A binder for this site on dihydrofolate reductase from the Parcubacteria group had to cover nonpolar side chains on a strand and a helix while also accommodating the charged groups and exposed backbone around them. Burying a nonpolar surface is generally favorable, but a polar group stripped of water needs a new partner.

Target sequence: MINIIVAMDENRVIGKRGRIPWHISDDIKRFKRLTMGHPVIMGRKTFESICSNLGKPLPGRTNVVVTRSHKYDAKPGCVIFHSLEKALLFVEHQQAFVIGGGEIYKQCLDRADRLYVTHVRDSFNGDTYFPKVDSQRWKLIEHEEHPKKHPKVKIPYAFATYARVF

The starting design was a helical minibinder of 68 residues: MPLTNDEWIERLMEKFPEEFEDQYRSRGDDGAIEFIRAGWDAAKLPPISDEELAAAVRRAVRRRLARQ

A model of the two together, with the target as the first chain:
Amino acid sequence: MINIIVAMDENRVIGKRGRIPWHISDDIKRFKRLTMGHPVIMGRKTFESICSNLGKPLPGRTNVVVTRSHKYDAKPGCVIFHSLEKALLFVEHQQAFVIGGGEIYKQCLDRADRLYVTHVRDSFNGDTYFPKVDSQRWKLIEHEEHPKKHPKVKIPYAFATYARVF
Amino acid sequence: MPLTNDEWIERLMEKFPEEFEDQYRSRGDDGAIEFIRAGWDAAKLPPISDEELAAAVRRAVRRRLARQ
Repeated sequence: MINIIVAMDENRVIGKRGRIPWHISDDIKRFKRLTMGHPVIMGRKTFESICSNLGKPLPGRTNVVVTRSHKYDAKPGCVIFHSLEKALLFVEHQQAFVIGGGEIYKQCLDRADRLYVTHVRDSFNGDTYFPKVDSQRWKLIEHEEHPKKHPKVKIPYAFATYARVF
Repeated sequence: MPLTNDEWIERLMEKFPEEFEDQYRSRGDDGAIEFIRAGWDAAKLPPISDEELAAAVRRAVRRRLARQ
């Protein structure tokens, strides 16, 4: 099963210069809860951003890094693939989570069985976008709205799960 | 006849030969062991201890080098 997990704003912005423009602590906790113990598939730039922010690859998860560069050396805590097709073959018997960036999302959208989306209810300046989603192919199966009601929740957001219809 | 642990490791190495080679080139035995552990768990193969997996991967690497 191939899952995409993504947080995007109202204009499908997912990043700016390798960073997420917002901070939502409940989304960070949800990401960890959903992905823990499962392979996570990402592009090189996303992997480098995680390692820069955390000081290491995502713990407790097989970090599967896709890059066309044959000069990119493996680091402890990751496995390197040079095509998305081989990475998907590697995890074909698992629940895998595709975690970005924008190019990897584009390549995976037609292959994914589920989308775990955090809808950030605001608009940010960004340079990286999630691809447009065909609403005829995806059915909303779970939804949880988090309105701005408390100083801790500065930005309203929703968690949504979509299942592929076909 | 079920495959032995060594035979499963050889199959994983043959299924992903370039990726295995890159991991071994970058980090030696430790890279090979980490790649095979990830592939073993991903293929949902029968449980194997870290010590047994590491020993089997080292045997497989030695056999491969001896064939070259």

All structures and all gains, losses and ties described here were computed rather than measured. Each variant was made from, and compared with, the best design so far, called the incumbent.

## F35M

Binder F35, in helix 3, lay against target V79, F81 and F90. Its replacement by methionine was expected to lower affinity. M35 retained V79 and F90 but lost F81, suggesting that a flexible chain covered this patch less fully than a ring. The starting design stayed the incumbent.

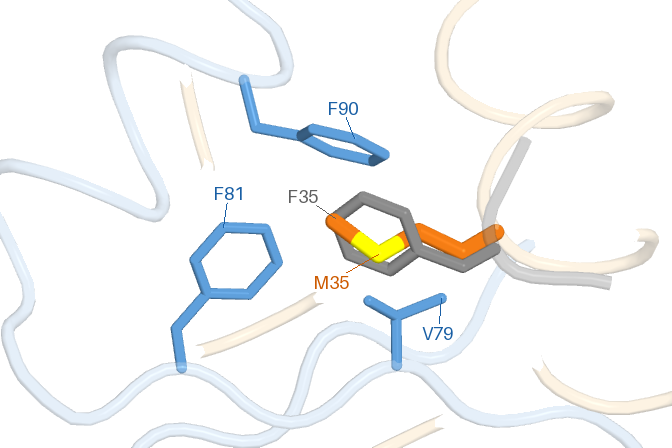
F35M with target V79, F81 and F90, showing the old side chain in gray, the new one in orange and target residues in blue. Dashes in these pictures mark polar contacts in a single prediction; only those that persist from model to model count as bonds in the text.

## Q23F

Binder Q23, in helix 2, hydrogen-bonded to the backbone of target C78 and touched V79. When Q23F was introduced, the predicted complex was far weaker. The ring met target A74 and V79 but could not supply the hydrogen bond, probably leaving covered backbone without a partner.

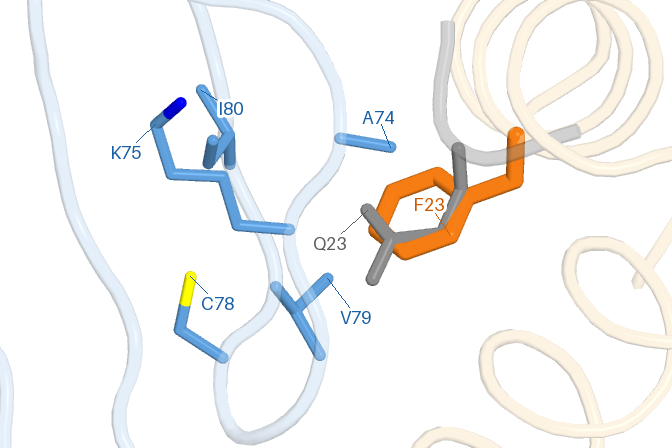
Q23F beside target A74, C78, V79 and I80.

## M1R/Q23H

This variant replaced binder M1, a loop residue with no steady target contact, together with Q23, the partner of target C78 and V79. The pair was predicted to be an improvement and became the incumbent. R1 found no lasting contact, while H23 rested against target A74, V79 and I80 and hydrogen-bonded to the I80 backbone. A polar ring plausibly combined packing with hydrogen bonding, although neither replacement could be credited alone.

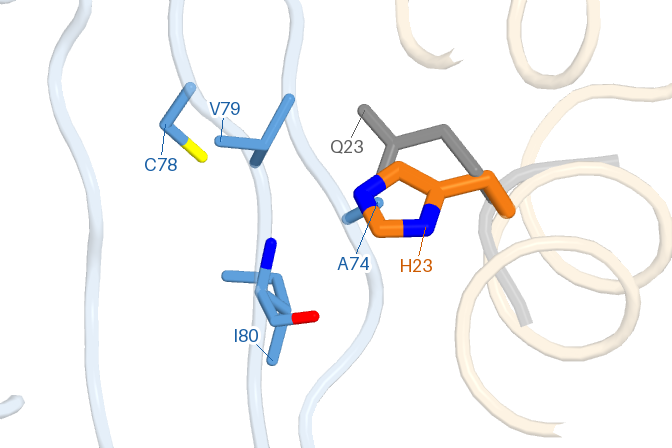
Q23H among target A74, C78, V79 and I80.

## K15Q/E18A

Binder K15, in helix 1, touched target L89 and formed a salt bridge with E92; binder E18, in helix 2, hydrogen-bonded to target H70. In the K15Q/E18A variant, the binder's modelled hold was weaker. Those contacts disappeared, leaving a hydrogen bond from the Q15 backbone to target K86. Either replacement could have caused the decline.

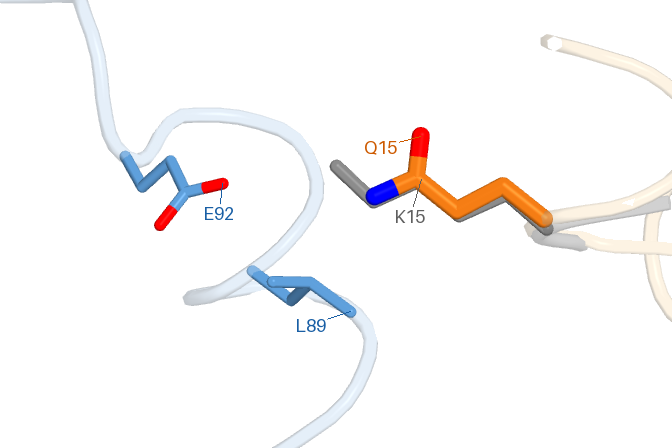
K15Q with target L89 and E92.

## E34H

Binder E34, in helix 3, rested on target P76 and hydrogen-bonded to the G77 backbone. For predicted binding, E34H was harmful. Histidine instead touched target G77 and bonded to the C78 backbone, while binder S26 lost its packing against target D73 and A74. The shifted contacts may have fitted this loop less well.

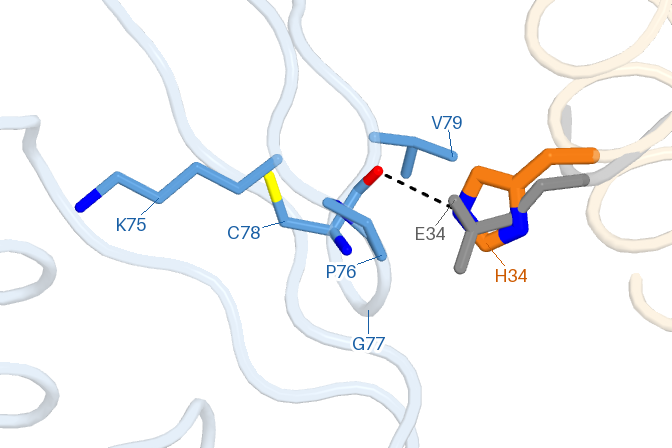
E34H along the target segment from K75 to V79.

## D41N

In the incumbent, binder D41 of helix 3 only grazed target Q94. The prediction for D41N was that binding stayed about level, and the replacement was not kept. N41 hydrogen-bonded to Q94 through its own backbone, so the side-chain charge seemed to matter little.

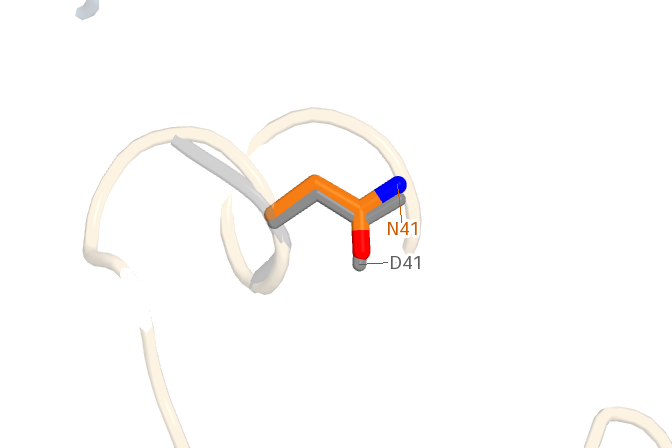
D41N, with no target residue near enough to be drawn.

## F16M

Binder F16, in the loop after helix 1, sat among target F81, K86, L89 and F90. F16M was expected to lower affinity sharply. Methionine kept all these neighbors except K86, and binder K15, S26 and A42 also lost packing contacts. The broad, rigid ring probably both filled this patch and steadied the wider interface.

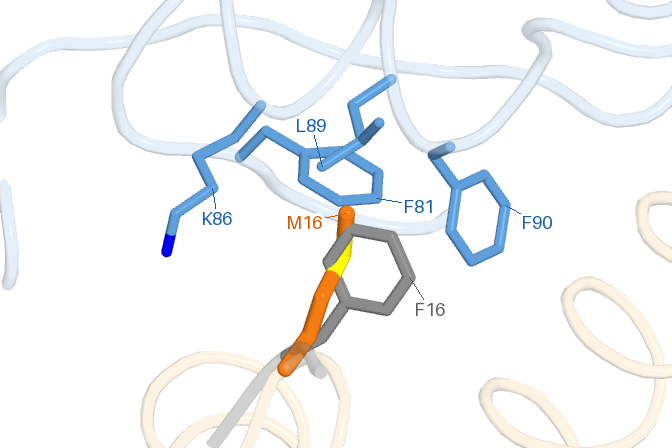
F16M among target F81, K86, L89 and F90.

## R27F

Binder R27, in helix 2, lay along target K75 and P76. With R27F introduced, the computed complex was much weaker. Phenylalanine kept both contacts and added target A74, but binder F16 lost target K86, and binder S26 lost D73. An inflexible ring may have disturbed the seating of the binder.

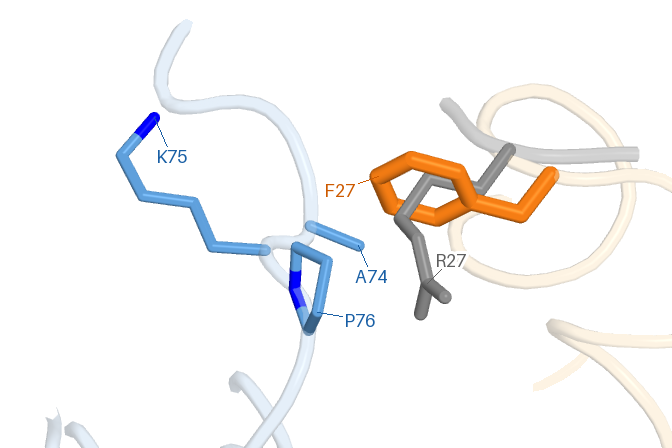
R27F against target A74, K75 and P76.

## A38M

The methyl group of binder A38, in helix 3, met target F90. A38M was predicted to be a severe setback. Methionine contacted target T62, G77, C78 and V79 instead, while binder F35 lost target F81 and binder R27 lost K75. The longer chain apparently found room at the expense of existing packing.

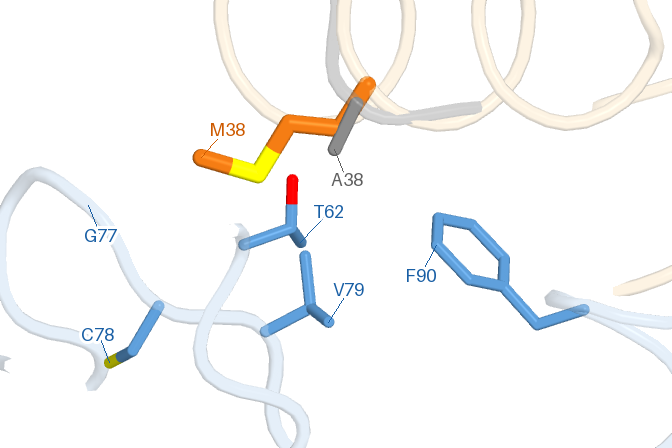
A38M with target T62, G77, C78, V79 and F90.

## E19V

Binder E19, in helix 2, touched target F81 and formed a salt bridge with K86. In the E19V variant, the predicted hold was far weaker. Valine preserved the F81 contact but not the salt bridge, and binder F16, H23 and R27 each lost some packing. Glutamate's reach and charge probably helped to position the helix.

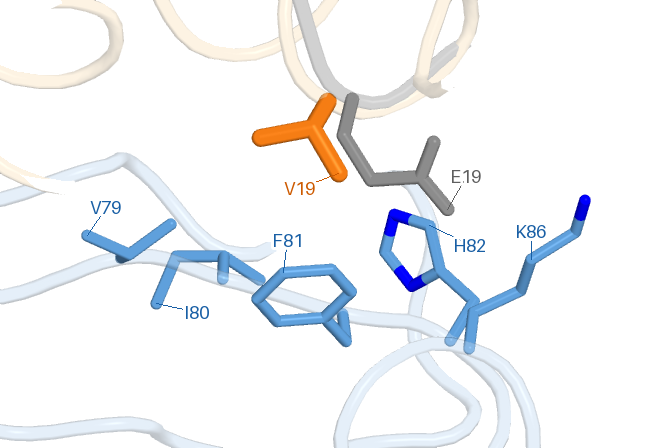
E19V near target V79, F81, H82 and K86.

## R27L/A43V

Binder R27 contacted target K75 and P76, whereas binder A43, in helix 3, scarcely reached target H93. For modelled binding, R27L/A43V was detrimental. L27 added target A74, V43 made no steady contact, and binder S26 lost target D73. The resemblance to R27F suggested that nonpolar residues suited position 27 poorly, though A43V might have contributed.

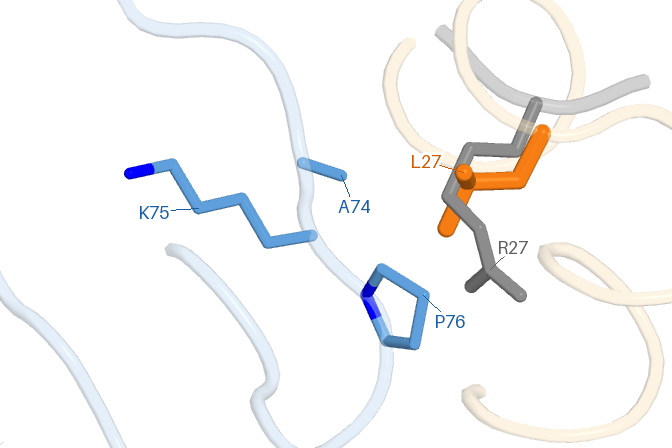
R27L beside target A74, K75 and P76.

## D22E

Binder D22, in helix 2, hydrogen-bonded to target H82. For D22E, computed binding was essentially flat, and the incumbent stood. Glutamate kept the bond and added packing against H82, but binder E18 lost its bond to target H70 and binder S26 lost packing. The gains and losses may have cancelled.

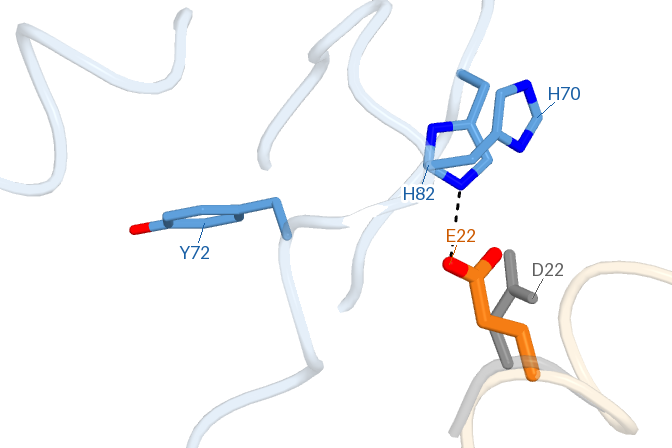
D22E with target H70, Y72 and H82.

## F35L

Binder F35 still spanned target V79, F81 and F90. Replacing it with leucine was expected to reduce affinity. Like methionine, leucine missed F81, and binder A42 also lost target F90. Together, these variants implied that nonpolar character was insufficient without the ring's size and shape.

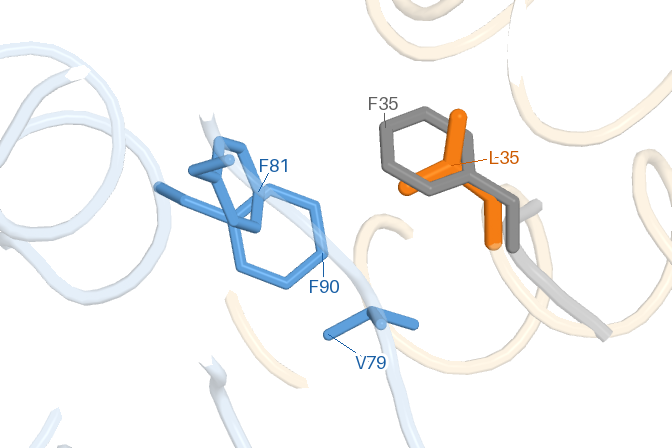
F35L against target V79, F81 and F90.

## D22H

Binder D22 remained the hydrogen-bond partner of target H82. When D22H was introduced, the modelled complex was tighter, and this variant became the incumbent. H22 lay against target I80 and H82 and bonded to the Y72 backbone, although binder E18 lost its bond to target H70. The polar ring probably helped by linking parts of the target that neither acidic residue had joined.

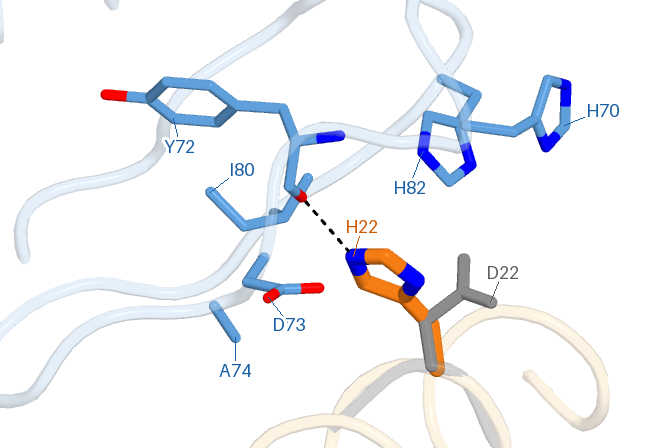
D22H among target H70, Y72, I80 and H82.

## A42L

Binder A42, near the end of helix 3, touched target F90. A42L was a predicted improvement and was carried forward. Leucine kept F90, reached target P39, T62 and Q94, and hydrogen-bonded to Q94 through its backbone. The backbone of binder K15 also gained a bond to target K86. Unlike position 38, this position appeared to border space that a larger side chain could fill.

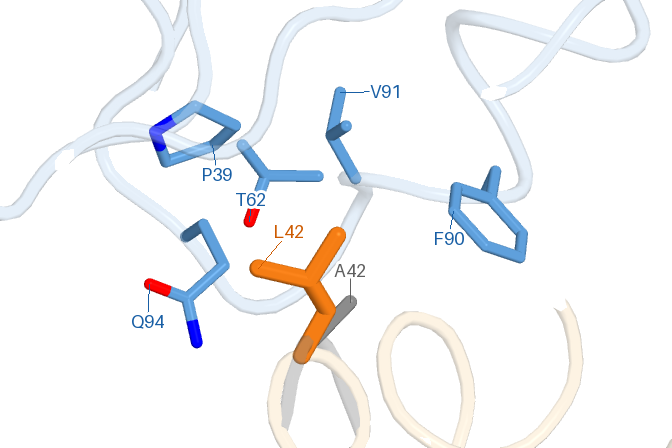
A42L with target P39, T62, F90, V91 and Q94.

## H23Q

Binder H23 touched target A74, V79 and I80 and bonded to the I80 backbone. In the H23Q variant, the predicted hold was about the same, and the incumbent was retained. The restored glutamine touched target V79 and bonded to the backbones of C78 and I80. Binder H22 gained contacts, while binder E19 lost its salt bridge. Either polar residue thus seemed adequate in this background, and losing that bridge was not always costly.

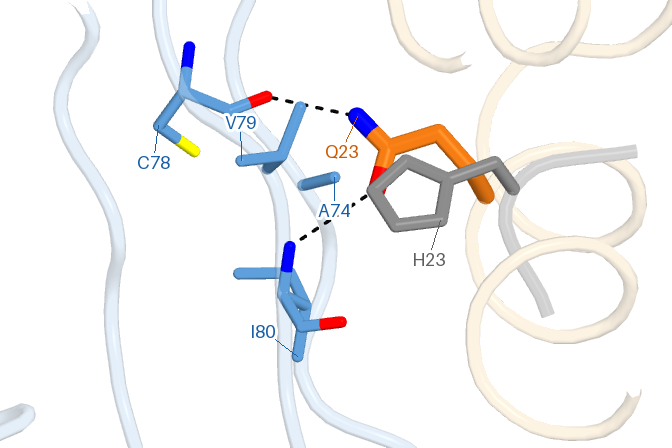
H23Q beside target A74, C78, V79 and I80.

## The resulting design

The best design carried M1R/D22H/Q23H/A42L. It was predicted to bind far better than the starting design, with a confidently modelled interface.

Final sequence: RPLTNDEWIERLMEKFPEEFEHHYRSRGDDGAIEFIRAGWDLAKLPPISDEELAAAVRRAVRRRLARQ

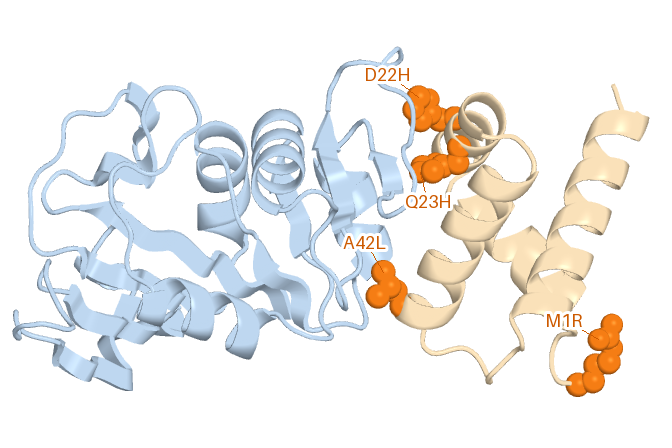
The final complex, with the target in pale blue, the binder in pale orange and side chains that differ from the start as orange spheres.

The predictions favored an aromatic core, with binder F16 and F35 covering the patch around target F81 and F90; the nonaromatic replacements tried there all fared worse. Beside this core, they favored a small alanine at binder position 38 and a larger leucine at 42, which reached target P39 and T62.

Along the target's exposed backbone, the predictions favored side chains that could both pack and hydrogen-bond: histidine at binder position 22, histidine or glutamine at 23, and glutamate at 34. They also favored keeping the long, charged binder residues E19 and R27, and the K15 and E18 pair, whose contributions were not separated. The changes to avoid were nonpolar replacements at binder positions 19, 23 and 27 and added bulk at 38, all of which cost contacts elsewhere in the modelled interface, even when the new side chain touched more of the target.